The target is a RelE/ParE family plasmid stabilization system protein from Capnocytophaga.

Target sequence: MDLPYKISNTVRAESELESAINYYQEVANDRVAENFINEFVKILDFIKHFPFQRIYKDNLRGVPMKKYPYIVFYVVDDIEREIIIKGIFNTYQDTSKYPE

Starting nanobody, numbered sequentially along the chain: EVQLVESGGGVVQPGGSLRLSCAASGFTFDDYVMYWYRQAAGIERELIASIDSDGKIGYVDSVKGRFTISRDNSENTMYLQMNSLRAEDTGLYYCARGPGFGLSISILRRLKPKYWGQGTLVTVSS

Backbone model:
């Protein structure tokens, strides 16, 4: 039986996640910010089971959020069965700012 | 069915110690972030400590240095060792299940857990 992939976050990804949460809390309300976090959690649960999603650049994979203009960017280390979250990217930004 | 059962609460004097336990069943315990929350009378539950599947730990400032969270994955049990107890630590203590991956405690406190124990009462009084 294959174990699910383990997920870890980078400092950049956690910083970007916190910024997005704060943004929605400030410009909308606590409920909108909570819904953002819940969708992020659902995406991480999804990629634990289906890690090989669309490649955006090199080995960088991404899953766009359904209700928010963000992409969850990650890489897969298939040997270690690890998913590393590289960023939570606002799609209004220039693609040159994709995480490395 | 996910079940979380707290135990170990009681009455202690200021400066005393207690050890709380949370027995978990109905899920793969090893995979999940686990939380301790507490609730004083008339106040919302507050996250006080977290421990992820890799053993990474977070504390809020009010308990740092006094409380120690730990887990025993072989027994599906999480613990909270509470030392140097103060009257302000009085309250109902809950364990809760978090997400299946680690996040910083500042983000985790914004994520409302869906699975909770019934709570165990801790009273710190003379």
């Amino acid at each position: 039986m294959d174990l699910p992939y383990k997920i870890s976050n980078t400092v950049r990804a956690e910083s970007e996640l916190e910024s997005a949460i704060n943004y929605y809390q400030e410009v909308a309300n606590d409920r909108v910010a909570e819904n953002f976090i819940n969708e992020f959690v659902k995406i991480l649960d999804f990629i634990k089971h289906f890690p090989f999603q669309r490649i955006y650049k090199d080995n960088l994979r991404g899953v766009p959020m359904k209700k928010y203009p963000y992409i969850v960017f990650y890489v897969v280390d298939d040997i270690e069965r690890e998913i590393i979250i590289k960023g939570i990217f606002n799609t209004y930004q220039d693609t040159s700012k994709y995480p490395e | 069915e996910v079940q979380l059962v707290e135990s170990g609460g009681g009455v202690v004097q200021p400066g005393g110690s207690l050890r709380l336990s949370c027995a978990a069943s109905g899920f793969t315990f090893d995979d999940y972030v686990m939380y301790w929350y507490r609730q004083a009378a008339g106040i919302e539950r507050e996250l006080i400590a977290s421990i992820d599947s890799d053993g990474k730990i977070g504390y809020v400032d009010s308990v740092k240095g006094r409380f120690t969270i730990s887990r025993d994955n072989s027994e599906n049990t999480m613990y909270l060792q509470m030392n140097s107890l103060r009257a302000e630590d009085t309250g109902l203590y809950y364990c809760a299940r978090g997400p299946g991956f680690g996040l910083s405690i500042s983000i985790l406190r914004r994520l409302k857990p869906k699975y909770w124990g019934q709570g165990t009462l801790v009273t710190v009084s003379s």

All structures and binding changes here are computational predictions, unconfirmed by measurement.

## P99Y and S104D

Problem: The starting nanobody is the reference, the design to beat. In its CDR3 loop, P99 grazes target V41 and S104 makes a backbone hydrogen bond to target E14. Are P99Y and S104D a predicted gain, loss or wash?

Solution: A loss. The candidate cannot be placed reliably on the target. Removing proline may loosen the loop, and aspartate may be repelled by E14.

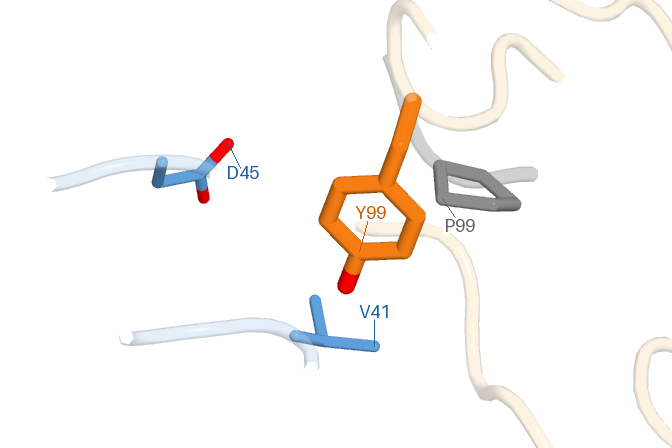
P99Y near target V41 and D45, with the old side chain gray, the new one orange and target residues blue. These views use one predicted model apiece and draw its polar contacts as dashes; the text follows the consensus of the predictions, so the two can differ.

## L103R and R110Q

Problem: Binder L103 brushes target N9, E14, L17 and F40. Also in CDR3, R110 rests on target I21 and I37 and hydrogen-bonds to N22 and Q25. How is the L103R, R110Q candidate predicted to fare?

Solution: Far worse, with no dependable pose. A charge near hydrophobic L17 and F40 is a plausible cause.

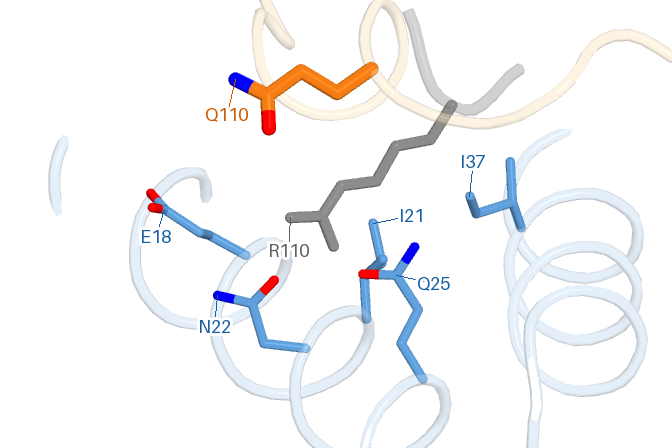
R110Q with target E18, I21, N22, Q25 and I37.

## S104E and S106R

Problem: Binder S104 bonds to target E14, while its neighbor S106 just reaches target E18. Do S104E and S106R weaken the modelled interaction?

Solution: No, it is essentially unaffected, and the reference stays. R106 forms a salt bridge with E18, and binder L103 and I107 settle against E14. However, E104 brings a like charge close to E14, which may cancel these gains.

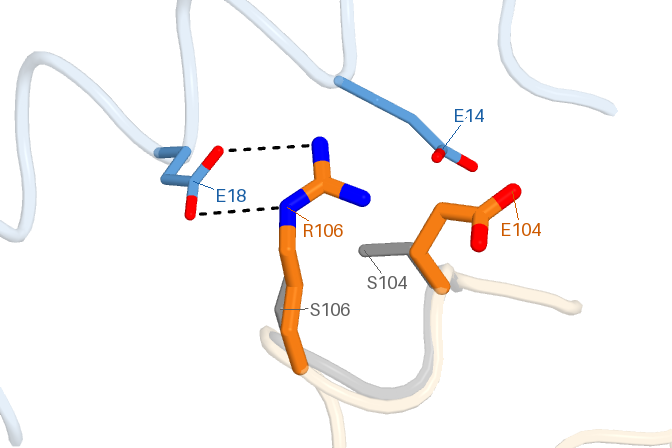
S104E and S106R with target E14 and E18.

## I107R and R110S

Problem: Binder I107 lies against L17 and I21 on a target helix, and binder R110 shares I21. Is the prediction gain, loss or no change from I107R and R110S?

Solution: A large loss, leaving the binding mode uncertain. Arginine probably suits this hydrophobic patch poorly, and serine covers little of it.

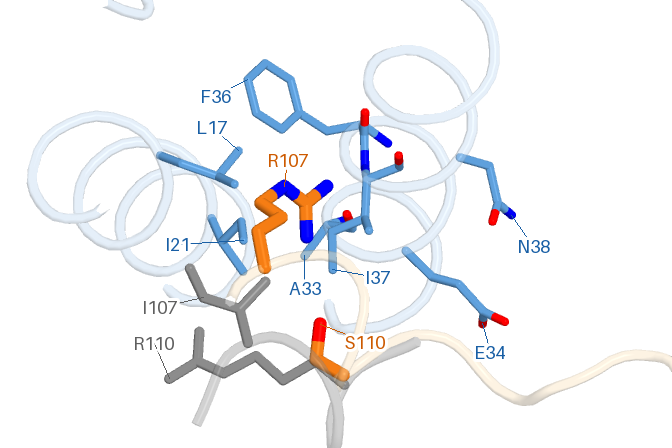
I107R and R110S laid onto the reference pose, with target L17, I21, E34 and I37.

## G102L and L103S

Problem: Binder G102 makes a backbone hydrogen bond to target N9, and L103 skims target L17 and F40. Do G102L and L103S reduce predicted binding?

Solution: Yes, sharply, and no convincing complex emerges. The loop may need both glycine's flexibility and leucine's nonpolar surface.

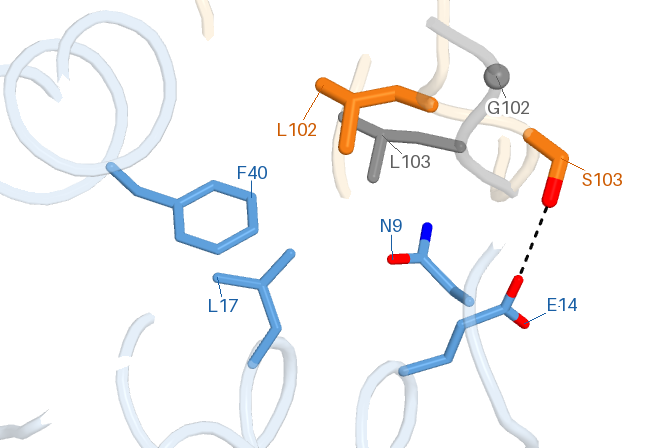
G102L and L103S with target N9, E14, L17 and F40.

## G100S and L103Q

Problem: Binder G100 has a backbone hydrogen bond to target K48, and L103 sits near target F40. A quick check on G100S with L103Q: computed gain, loss or wash?

Solution: Loss. The new contacts are uncertain, but serine may restrict the backbone, and polar glutamine may be a poor neighbor for F40.

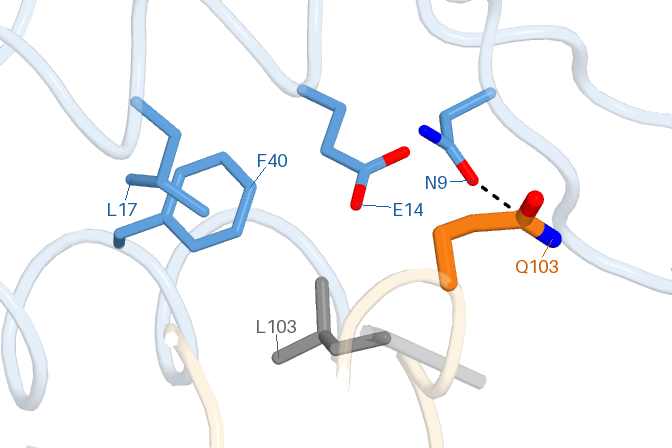
L103Q with target N9, E14, L17 and F40.

## I107T and R110Y

Problem: Binder I107 and R110 together cover target L17, I21 and I37. How does the I107T, R110Y candidate compare with the reference in prediction?

Solution: About equally, so it is not kept. T107 contacts target L17 and I37, while Y110 lies against I21, Q25 and A33 and hydrogen-bonds to Q25. Binder S104 gains a bond to target E18 and L111 a contact with N38, but G102 loses its bond to N9. Threonine, branched like isoleucine, and the broad tyrosine ring seem to preserve enough packing.

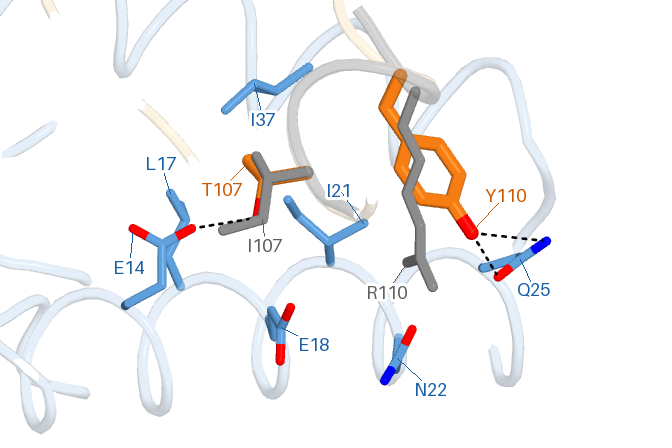
I107T and R110Y with target L17, I21, Q25 and I37.

## L103Q and K112T

Problem: Binder L103 lightly contacts target L17 and F40, and K112, late in CDR3, grazes target E34. Should we expect gain, loss or no change from L103Q and K112T?

Solution: Loss, without a trustworthy pose. A second setback involving L103Q suggests that leucine matters, although removing a positive charge near E34 could contribute.

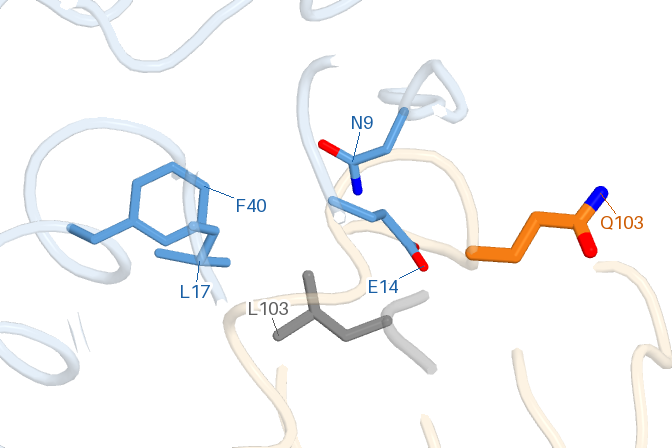
L103Q laid onto the reference pose, with target N9, E14, L17 and F40.

## P99E and K112G

Problem: Binder P99 and K112 make glancing contact with target V41 and E34, respectively. Do P99E and K112G reduce modelled binding?

Solution: Yes, greatly, and the placement is unresolved. Such slight contacts hardly explain this, but both substitutions could make the loop floppier.

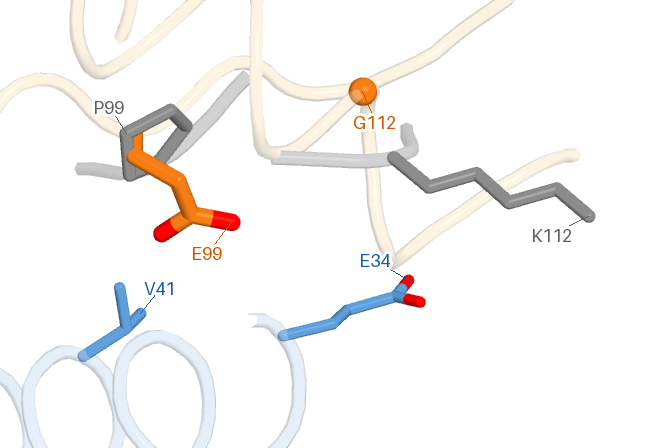
P99E and K112G with target E34 and V41.

## G102R and L103K

Problem: Binder G102 bonds to target N9, which L103 also brushes. Do G102R and L103K give a predicted gain, loss or wash?

Solution: A large loss, with no reliable docking. Two long, charged side chains probably fit badly where the backbone runs close to the target.

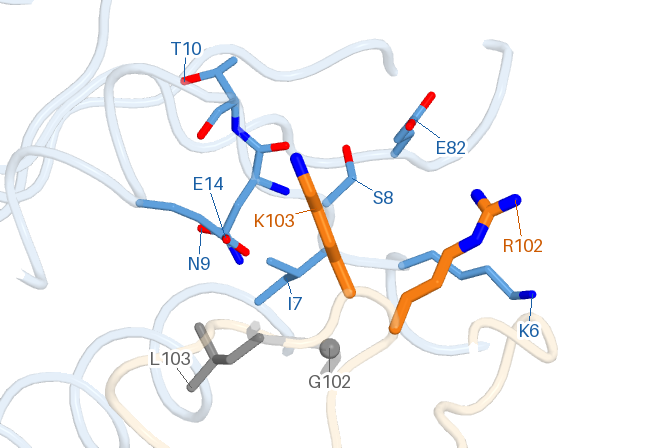
G102R and L103K laid onto the reference pose, with target K6, I7, N9 and E14.

## I107Q and R110L

Problem: Binder I107 meets target L17 and I21, and R110 bonds to target N22 and Q25. How is the I107Q, R110L candidate expected to fare?

Solution: Worse. Its geometry is uncertain, but the chemistry looks mismatched: glutamine brings polarity to a nonpolar patch, and leucine's side chain cannot hydrogen-bond.

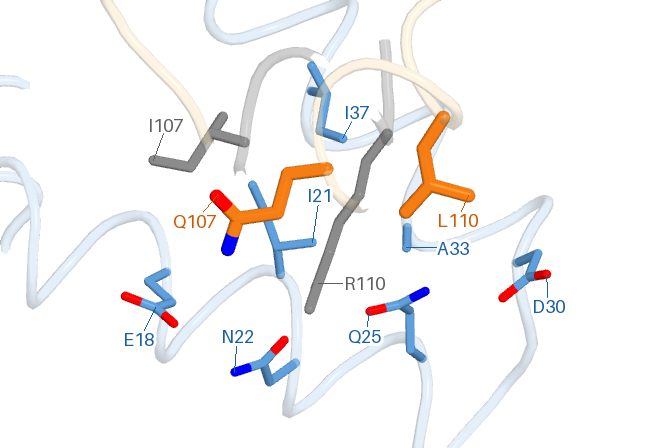
I107Q and R110L with target I21, N22, Q25 and I37.

## F101G and R110Y

Problem: Binder F101 nestles against target I7, V41 and L44, and R110 against target I21 and I37. Do F101G and R110Y weaken the predicted interaction?

Solution: No, it is about the same, and the reference stays. G101 only grazes L44, and binder D54 loses its salt bridge to target K6. Y110 keeps the I21 and I37 contacts, and binder L103 now presses on target F40, perhaps compensating for the missing ring.

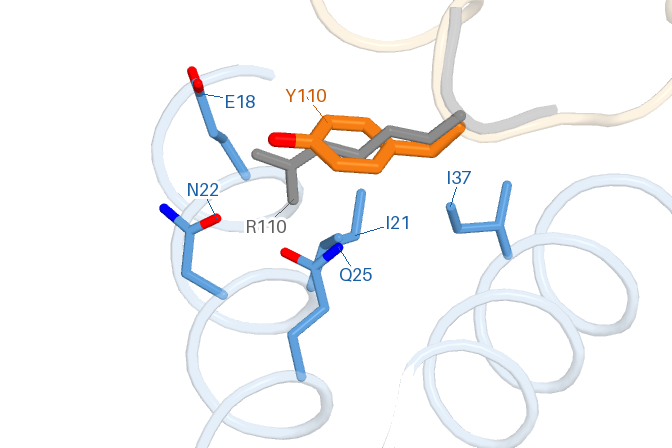
R110Y with target E18, I21, N22, Q25 and I37.

## R110N and K112E

Problem: Binder R110 spans target I21, N22, Q25 and I37, while K112 lies near target E34. Is the computed result of R110N and K112E gain, loss or no change?

Solution: A large loss, with no well-defined complex. Repulsion between the new glutamate and E34 is one likely reason.

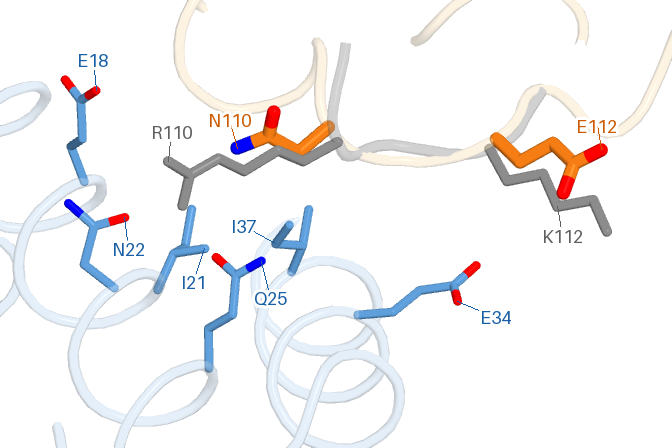
R110N and K112E laid onto the reference pose, with target I21, Q25, E34 and I37.

## G100R and F101S

Problem: Binder G100 bonds to target K48, and F101 covers target I7, V41 and L44. Do G100R and F101S reduce expected binding?

Solution: Yes, and the pose becomes doubtful. Since an earlier candidate tolerates losing the ring, suspicion falls on placing arginine beside positively charged K48.

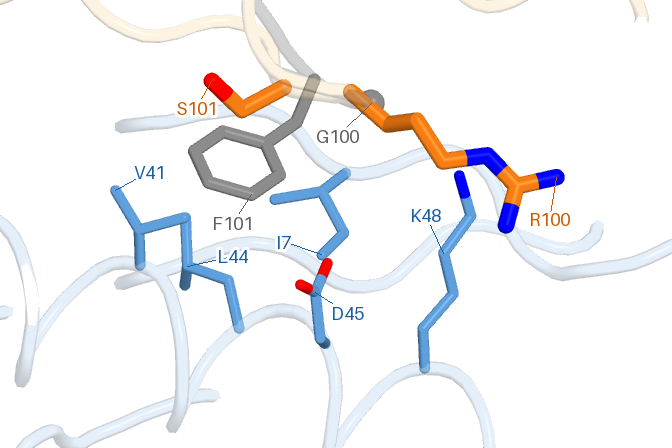
G100R and F101S with target I7, V41, L44, D45 and K48.

## F29S and R110N

Problem: Binder F29, in CDR1, has no lasting target contact, whereas R110 engages target I21, N22, Q25 and I37. Are F29S and R110N a modelled gain, loss or wash?

Solution: A large gain, and both carry forward into the new reference. N110 retains the I21 contact and Q25 hydrogen bond. S29 still makes no consistent contact, but binder D31 gains a salt bridge to target K48. F29S may act indirectly by repositioning CDR1, though neither substitution is tested alone.

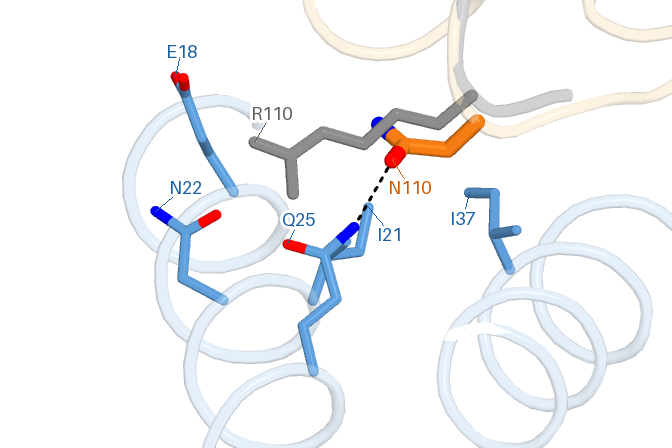
R110N with target E18, I21, N22, Q25 and I37.

## D54Y and S104L

Problem: Binder D54, in CDR2, forms a salt bridge with target K6, and S104 now bonds to target E14 through both backbone and side chain. How is the D54Y, S104L candidate predicted to fare against the new reference?

Solution: Far worse, with no credible placement. Losing aspartate's charge, serine's hydroxyl or both could be responsible.

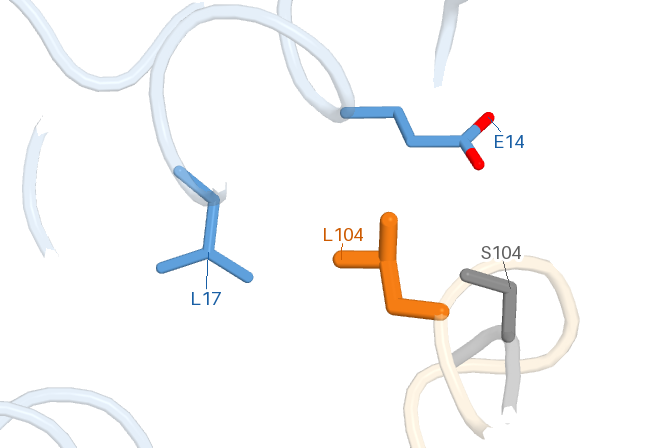
S104L with target E14 and L17.

## F101T and N110H

Problem: In the reference, binder F101 now leans on target K6, while N110 contacts target I21 and Q25. Do F101T and N110H weaken the computed interaction?

Solution: No, it is predicted to tighten, and this candidate becomes the reference. H110 stays on I21 and hydrogen-bonds to target E18, while T101 skims target L44 and K48. Binder I107 gains contact with target E14, and D54 loses its salt bridge to K6. Histidine's polar ring may suit this partly charged, partly hydrophobic helix face, though its contribution cannot be separated from threonine's.

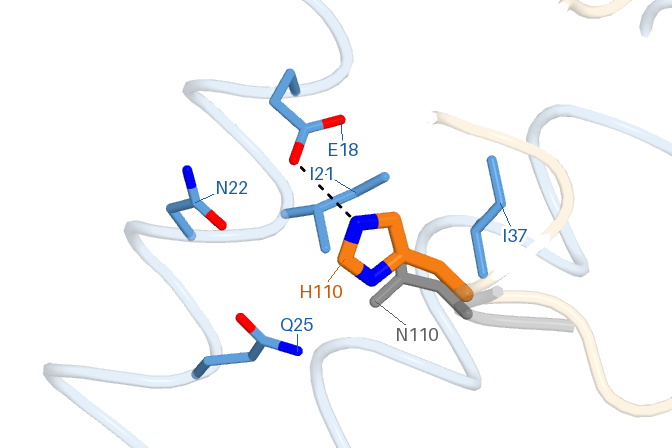
N110H with target E18, I21, N22, Q25 and I37.

## D54Y and L103N

Problem: Binder D54 now touches target K6 and forms a salt bridge with K48, while binder L103 rests on target F40 and L44. Do D54Y and L103N bring a predicted gain, loss or no change?

Solution: A large loss. Y54 lies against target K6 and I7 and bonds to the I7 backbone, and N103 bonds to target N9. Binder G102 loses its N9 bond, and I107 its contact with target E18. The new hydrogen bonds apparently cannot replace a salt bridge and hydrophobic packing.

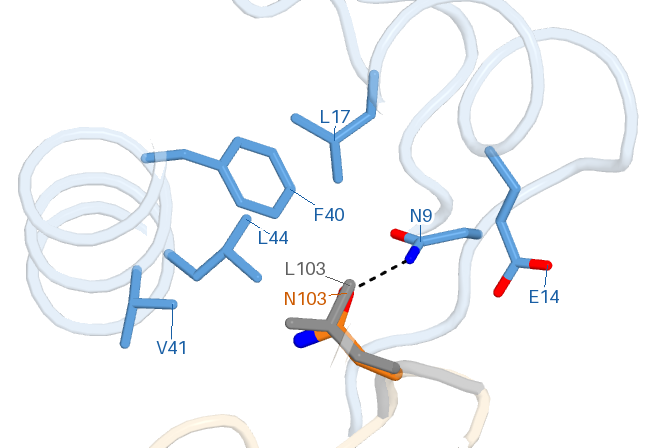
L103N with target N9, E14, L17, F40, V41 and L44.

## What the predictions favor

The best design carries F29S, F101T and R110H. It ranks far above the start, and its interface is predicted with moderate confidence.

Final sequence: EVQLVESGGGVVQPGGSLRLSCAASGFTSDDYVMYWYRQAAGIERELIASIDSDGKIGYVDSVKGRFTISRDNSENTMYLQMNSLRAEDTGLYYCARGPGTGLSISILRHLKPKYWGQGTLVTVSS

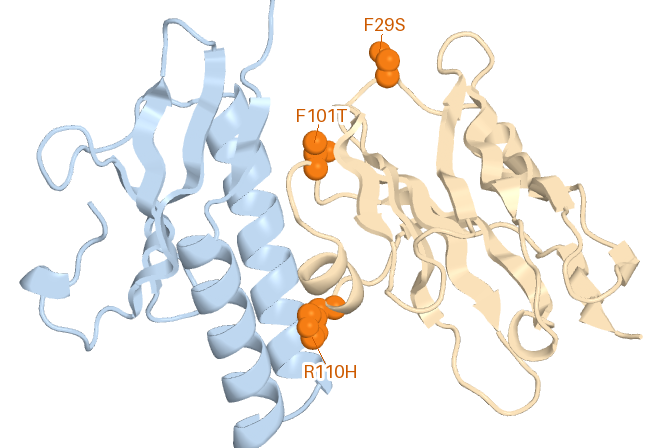
The final complex, with the target pale blue, the binder pale orange and side chains that differ from the start as orange spheres.

Because substitutions come in pairs, preferences at single positions are inferences. The predictions favor a CDR3 that lays hydrophobic side chains on the target's helices: binder L103 on target F40 and L44, I107 on L17, L111 on I37 and V41, and P99 on V41. Around them, small binder residues G102 and S104 hydrogen-bond to target N9 and E14, and acidic D31 and D54 pair with target K48.

Binder position 110 does best with a side chain that can both touch target I21 and hydrogen-bond nearby, such as histidine or asparagine. Neither 29 nor 101 needs an aromatic ring. The predictions argue against polar or charged residues at 103, long polar ones at 107, and replacing the binder's D54, P99, G100, G102 or K112.